Client: A phenylalanine sits in a loop at my site on myotubularin related protein 7, and I have a nanobody designed against it.

The target is: MEHIRTPKVENVRLVDRVSPKKAALGTLYLTATHVIFVENSPDTRKETWILHSQISTIEKQATTATGCPLLIRCKNFQIIQLIIPQERDCHDVYISLIRLARPGS

The starting nanobody is: QVQLQESGGGLVQPGGSLRLSCAASGSTSSIGAMGWYRQAPGKQRELVAAIYLDGLTNYADSVKGRFTISRDNAKNTVYLQMNSLKPEDTAVYYCTAKDEYTLESYWGQGTQVTVSS

A model of the two together, with the target as the first chain:
Amino acid sequence: MEHIRTPKVENVRLVDRVSPKKAALGTLYLTATHVIFVENSPDTRKETWILHSQISTIEKQATTATGCPLLIRCKNFQIIQLIIPQERDCHDVYISLIRLARPGS
Amino acid sequence: QVQLQESGGGLVQPGGSLRLSCAASGSTSSIGAMGWYRQAPGKQRELVAAIYLDGLTNYADSVKGRFTISRDNAKNTVYLQMNSLKPEDTAVYYCTAKDEYTLESYWGQGTQVTVSS
Repeated sequence: MEHIRTPKVENVRLVDRVSPKKAALGTLYLTATHVIFVENSPDTRKETWILHSQISTIEKQATTATGCPLLIRCKNFQIIQLIIPQERDCHDVYISLIRLARPGS
Repeated sequence: QVQLQESGGGLVQPGGSLRLSCAASGSTSSIGAMGWYRQAPGKQRELVAAIYLDGLTNYADSVKGRFTISRDNAKNTVYLQMNSLKPEDTAVYYCTAKDEYTLESYWGQGTQVTVSS
């Protein structure tokens, strides 16, 4: 699919903004319908699934030494921040999400 | 447990304003976010606005620019300032809160907002 430039990104940190002091390390997957984050925890393998149509806005923030932050606001009671290690991967994910989610701005 | 009490609803003409308040009581020290949902007759419940501990906010597209959420941390109270009200804003407005550790959601009983000439 031309809309998905990078279907899998490893070593992504996910922060649910309800719990901003916790970050989960895992792998990000982009599908035609969902953003999927799978934690690297050997005990639980917790998954976070976000339907593209539930995304309201996506904001790419300035890259720092710890990575490139993407802030995702959903149409429900959820704000998720992804910290992607490589700027190129961050850009590819951002472009893919803008096209797949079609956020209202 | 957390208890949420809404107030400030009522009847208002189109173009008018209302300010909703939601006071949280009980085990409030771990609330990570508070906000408002609304439900009109025959429609699904939808997010209106939310505010997080770090000051981030989230708004439905239909209310952006007209509604403003704010939080008084000292009183564990959130406010929804609703300006330029339209008939389509008519709904029961529910306060909600989410625990930052357990992610458990709490809900108020709702307050009616009616926008009619």

Consultant: That is target F77, numbering each chain sequentially rather than by an antibody scheme. Binder A33, Y37, L47, A50, T96 and K98 surround it, while CDR2 runs along target R73 and I79 and reaches R17. Every structure here, like every verdict on binding, is computed rather than measured. Each candidate is compared with the baseline, the best design so far.

Client: What does A33→M/T96→W do to the nanobody?

Consultant: It scores far below the baseline, and the model finds no convincing way to dock it. Both small residues, in CDR1 and CDR3, lie against target F77. Enlarging them together probably fills the space the ring needs.

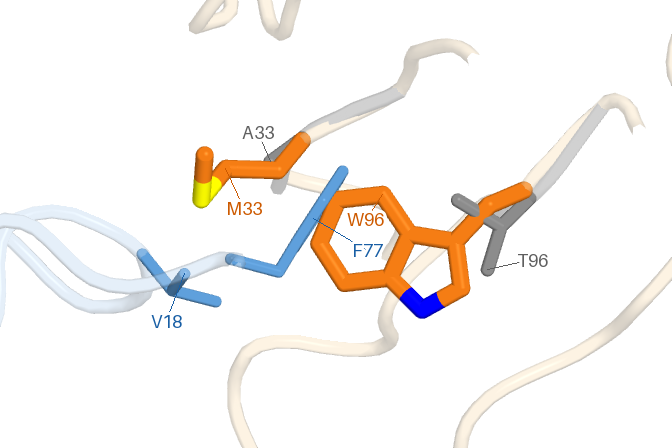
A33→M/T96→W laid onto the baseline's pose near target V18 and F77, with old side chains gray, new ones orange and target residues blue. Each close-up shows one of several predicted models, with close polar atoms joined by dashes; a bond that most other predictions lack is treated as absent in the text.

Client: And T96→S alone?

Consultant: Predicted affinity increases, making this the baseline. Serine still touches target F77. Binder Y52 now meets that residue and hydrogen-bonds to its backbone, and binder N58 bonds to the backbone of target N76, though binder E100 leaves target V18. Removing a methyl group may let the loop settle better.

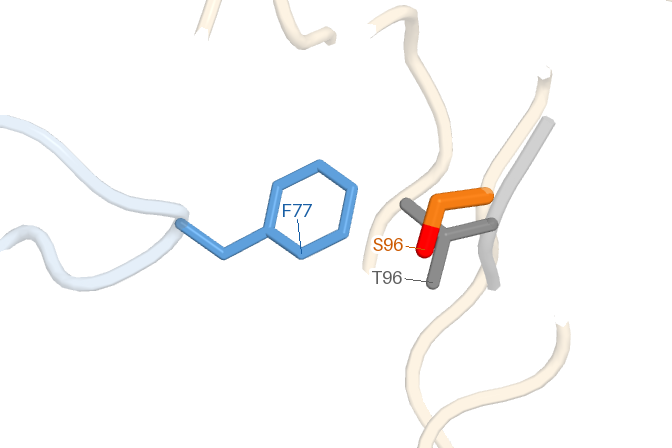
T96→S beside target F77.

Client: What about T57→V/N58→P in CDR2?

Consultant: It is far less likely to bind, by the model, and has no reliable pose. Binder T57 makes a backbone hydrogen bond to target R73, and N58 bonds to the backbones of target C74 and N76. Proline lacks both asparagine's amide and a backbone NH, a plausible cause, though valine may contribute.

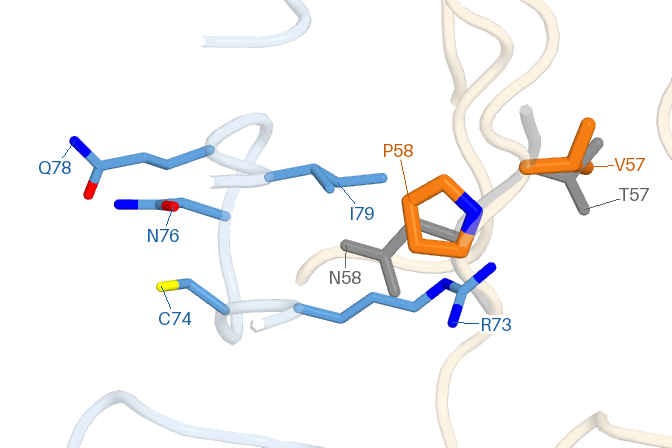
T57→V/N58→P laid onto the baseline's pose near target R73, C74 and N76.

Client: How does L56→I fare?

Consultant: It ranks lower. This CDR2 leucine rests on target R17 and I79, and isoleucine adds target L71 and R73. However, binder L47 and K98 lose touch with target F77. Branching nearer the backbone may shift the binder at the expense of its hold on the ring.

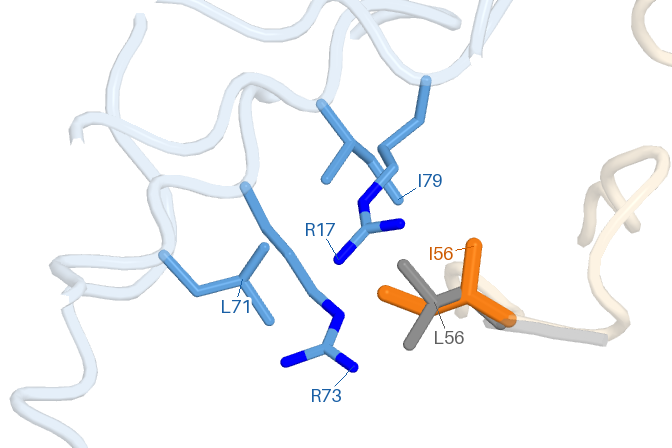
L56→I among target R17, L71, R73 and I79.

Client: What happens with D54→G?

Consultant: Predicted affinity decreases sharply, and the placement becomes uncertain. The CDR2 aspartate forms a salt bridge with target R17. Glycine removes the charge and adds flexibility, so the loop probably loses an anchor.

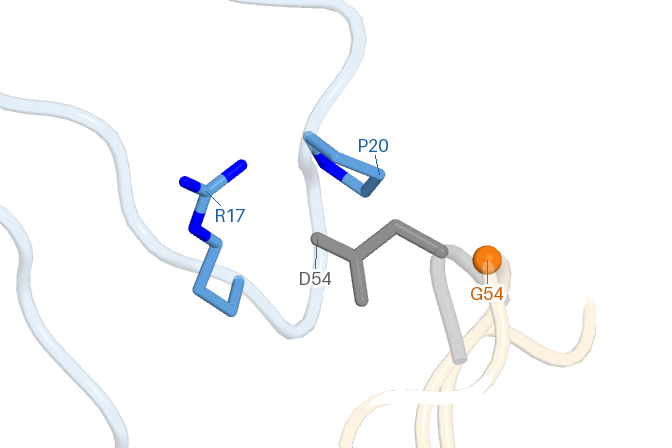
D54→G laid onto the baseline's pose near target R17 and P20.

Client: And L53→Y/T57→Y?

Consultant: That comes out behind in the prediction. Neither residue at binder 53 holds a steady contact, and Y57 keeps the backbone bond to target R73. In the framework, Y37 loses its hydrogen bond to target F77, and L47 leaves target K75. The cost seems indirect and cannot be assigned to either tyrosine.

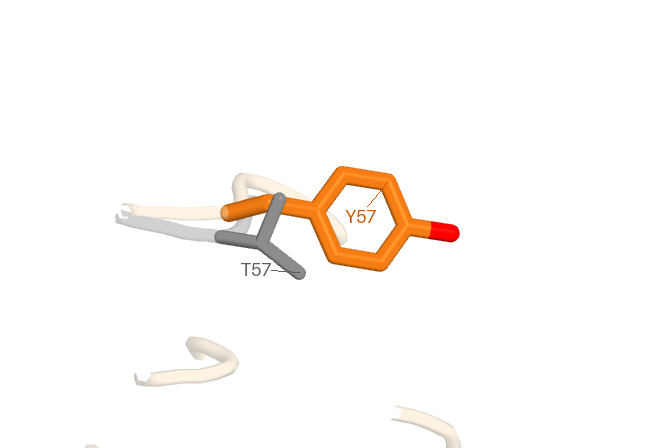
T57→Y, with no target residue close enough to draw.

Client: What of K98→Q in CDR3?

Consultant: It ranks far lower, with no trustworthy complex. The lysine lies against target V18 and F77 without a salt bridge. Its long hydrocarbon stem probably suits those nonpolar neighbours better than the shorter glutamine, although charge may matter too.

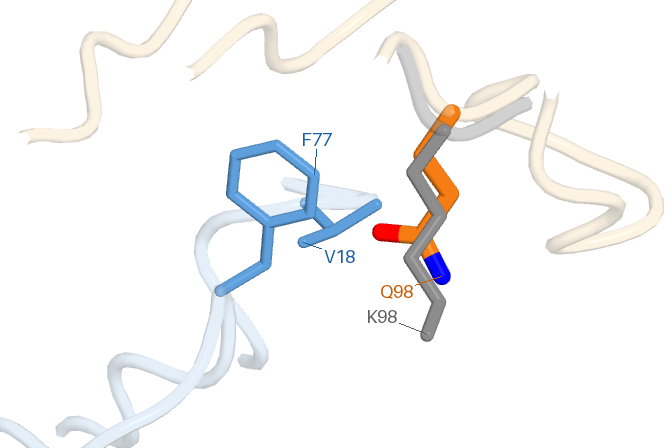
K98→Q laid onto the baseline's pose near target V18 and F77.

Client: How about Y52→R/L56→D?

Consultant: This candidate scores far below the baseline and finds no settled position. Binder Y52 covers target V18, F77 and I79, and L56 also meets I79. Putting charges on this largely hydrophobic patch is probably costly, even with target R17 nearby.

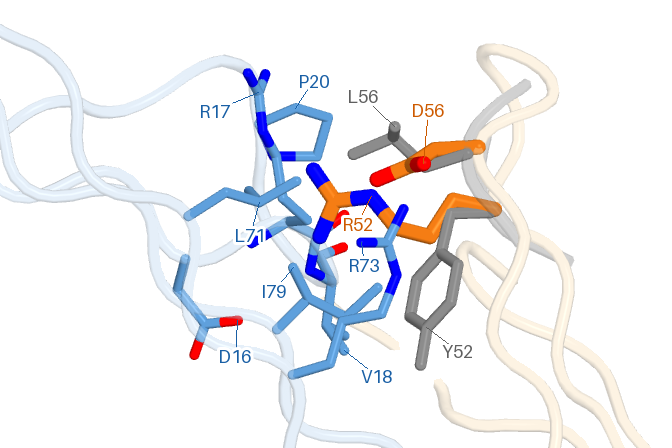
Y52→R/L56→D laid onto the baseline's pose near target R17, V18 and I79.

Client: And G32→W/L56→W?

Consultant: By the model, it is much less likely to bind, and its docking is unresolved. G32, in CDR1, only grazes target V18, while L56 fits against target R17 and I79. Either tryptophan could be too bulky.

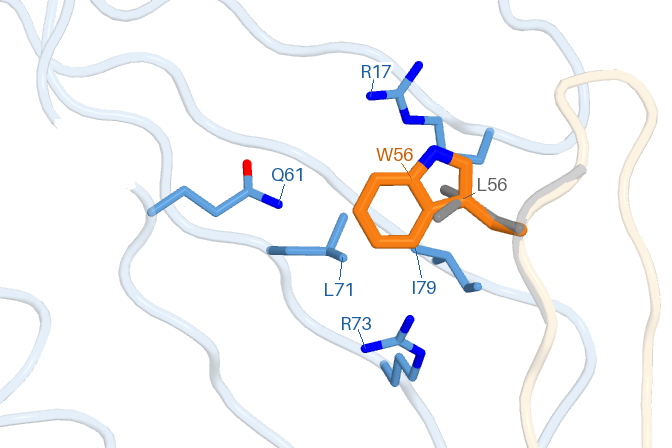
L56→W laid onto the baseline's pose near target R17, L71, R73 and I79.

Client: What does D99→Q/E100→M do in CDR3?

Consultant: It comes out ahead in the prediction and becomes the baseline. Binder 99 skims target V18 as before. M100 lies against target S19 instead of making glutamate's backbone bond, and binder Y101 now provides both packing and a backbone bond there. Shedding these negative charges may help the loop reseat, but the mutations' shares are unknown.

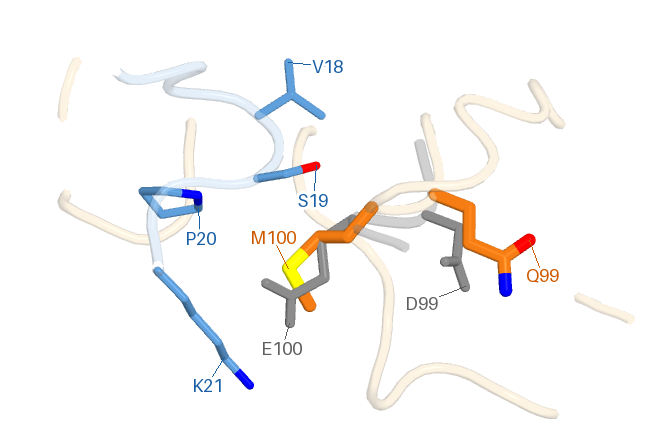
D99→Q/E100→M near target V18, S19, P20 and K21.

Client: What about G32→A/Y101→D?

Consultant: It scores below the baseline. Alanine makes firmer contact with target V18, but aspartate loses the tyrosine's packing and backbone bond at target S19. That loss is the likelier cause, though alanine is not cleared.

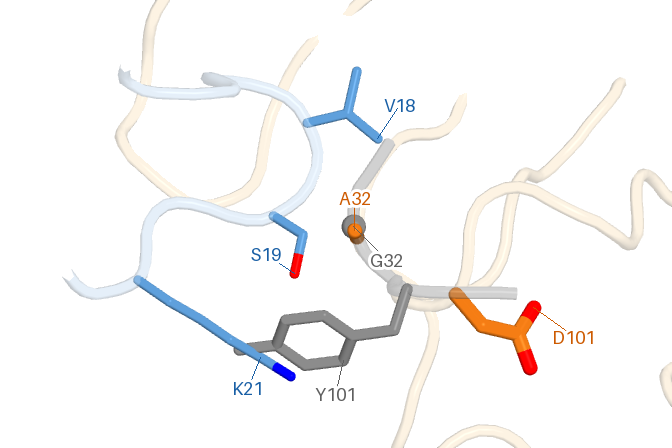
G32→A/Y101→D near target V18, S19 and K21.

Client: And Y52→L/N58→P?

Consultant: Predicted affinity decreases steeply, with no dependable pose. Leucine lacks the ring and hydroxyl that binder Y52 offers target F77, and proline cannot reproduce N58's bonds to target C74 and N76. Either loss might suffice.

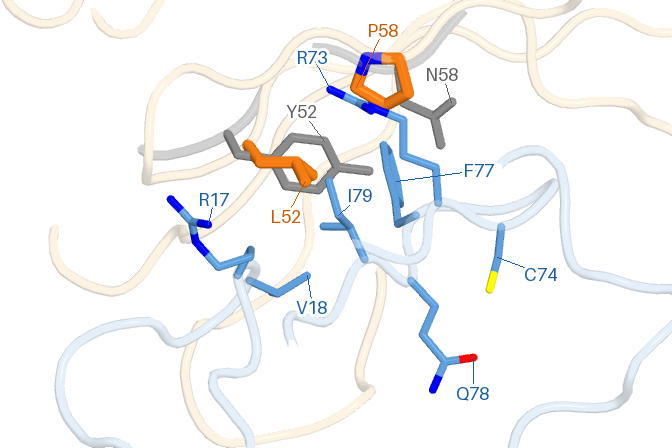
Y52→L/N58→P laid onto the baseline's pose near target V18, C74, F77 and I79.

Client: How does M34→S/N58→D do?

Consultant: It comes out far behind in the prediction, without a credible binding mode. Binder M34 only brushes target F77, but this position usually supports the nanobody's core. Aspartate resembles N58 in shape, yet its side chain cannot donate hydrogen bonds to the target's backbone. Both changes could hurt.

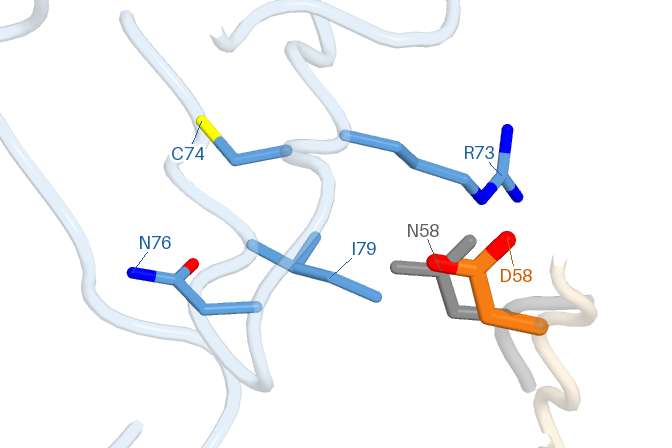
N58→D near target R73, C74, N76 and I79.

Client: What about L53→K/S105→L?

Consultant: It is more likely to bind, by the model, and takes over as the baseline. In CDR3, leucine reaches target F77, which serine did not steadily touch. Binder Y101 gains a bond to the backbone of target P20, while N58 loses its bond to target N76. Extra hydrophobic cover on the ring is a plausible reason, but K53, despite having no steady contact, may contribute.

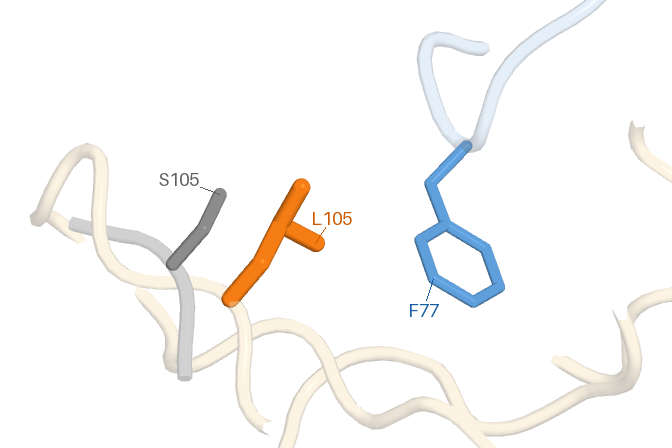
S105→L beside target F77.

Client: And G32→R?

Consultant: It ranks far lower, and the model cannot place it with confidence. The glycine sits just within reach of target V18. Arginine may crowd that edge or disturb CDR1, in keeping with the setbacks of the other candidates that enlarge this position.

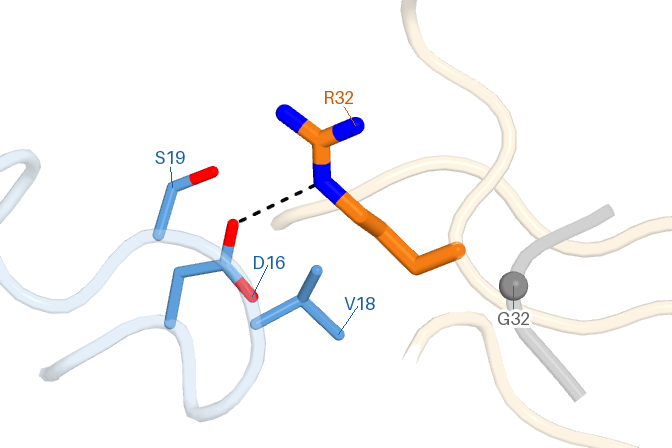
G32→R laid onto the baseline's pose near target D16, V18 and S19.

Client: What does T28→V change?

Consultant: Predicted affinity stays about level, so the baseline stands. Neither side chain at this CDR1 position makes lasting contact with the target, which probably explains the tolerance.

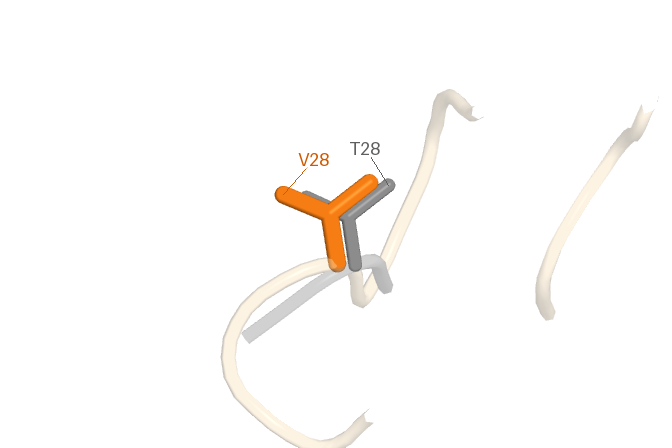
T28→V, with no target residue near enough to draw.

Client: And Y52→F?

Consultant: It scores far below the baseline. Phenylalanine keeps target V18 and I79 and adds R17, but loses both the packing and the backbone bond at target F77. Binder Y101 also gives up its bond to target P20 and touches K22. Only a hydroxyl is removed, which suggests that it helps position the ring against the target loop.

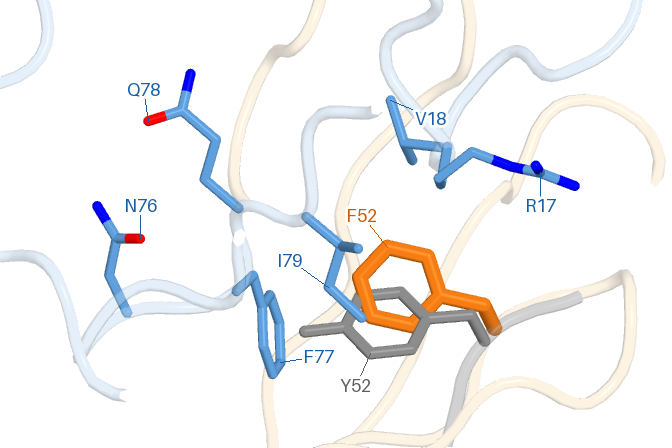
Y52→F near target R17, V18, F77 and I79.

Client: What about A97→W/Y101→L in CDR3?

Consultant: Predicted affinity decreases greatly. Binder A97 is marginally in touch with target F77, and tryptophan finds no steady contact. Leucine loses Y101's hold on target S19 and P20. Binder N58 regains target N76 and L103 meets target V18, apparently without compensating. Either mutation may be responsible.

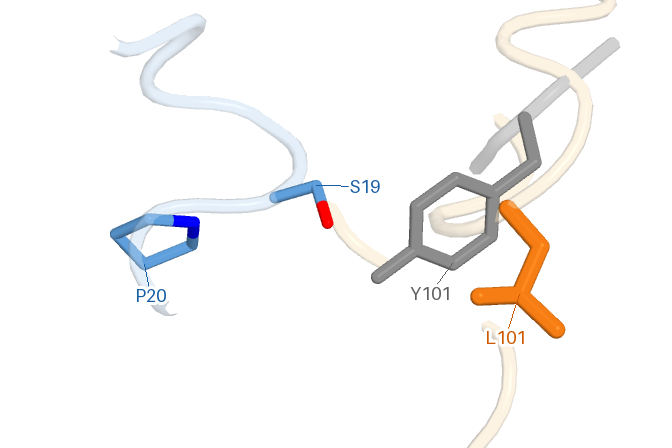
Y101→L near target S19 and P20.

Client: Which design is best overall?

Consultant: The one carrying L53→K/T96→S/D99→Q/E100→M/S105→L. It ranks far higher than the start, with a confidently predicted interface.

Its sequence is: QVQLQESGGGLVQPGGSLRLSCAASGSTSSIGAMGWYRQAPGKQRELVAAIYKDGLTNYADSVKGRFTISRDNAKNTVYLQMNSLKPEDTAVYYCSAKQMYTLELYWGQGTQVTVSS

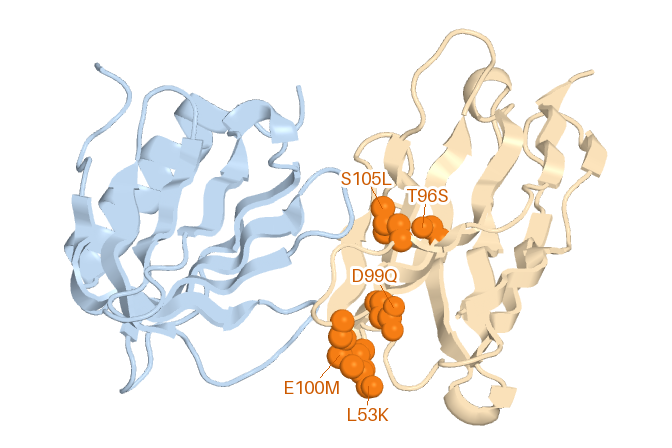
The final complex, with the target pale blue, the binder pale orange and side chains that differ from the start as orange spheres.

Client: So what does this target want from a binder?

Consultant: The predictions favor a roomy, mostly nonpolar pocket for target F77. Binder A33, A50 and S96 are its small residues, while Y37, L47, the stem of K98 and L105 complete the lining. They also favor tyrosine at binder 52 for its ring and hydroxyl, aspartate at 54 opposite target R17, and leucine at 56 over target L71 and I79. Binder T57 and N58 supply hydrogen bonds to target R73 and C74, and M100 and Y101 cover the target's S19 loop.

The model disfavors bulk at binder 32 or at 33 and 96 together, charges at 52 and 56 together, and trading K98 for glutamine. Every candidate replacing N58 or Y101 also falls behind, though always with a second mutation. Above all, the predictions argue against gaining peripheral contacts at the price of those around target F77.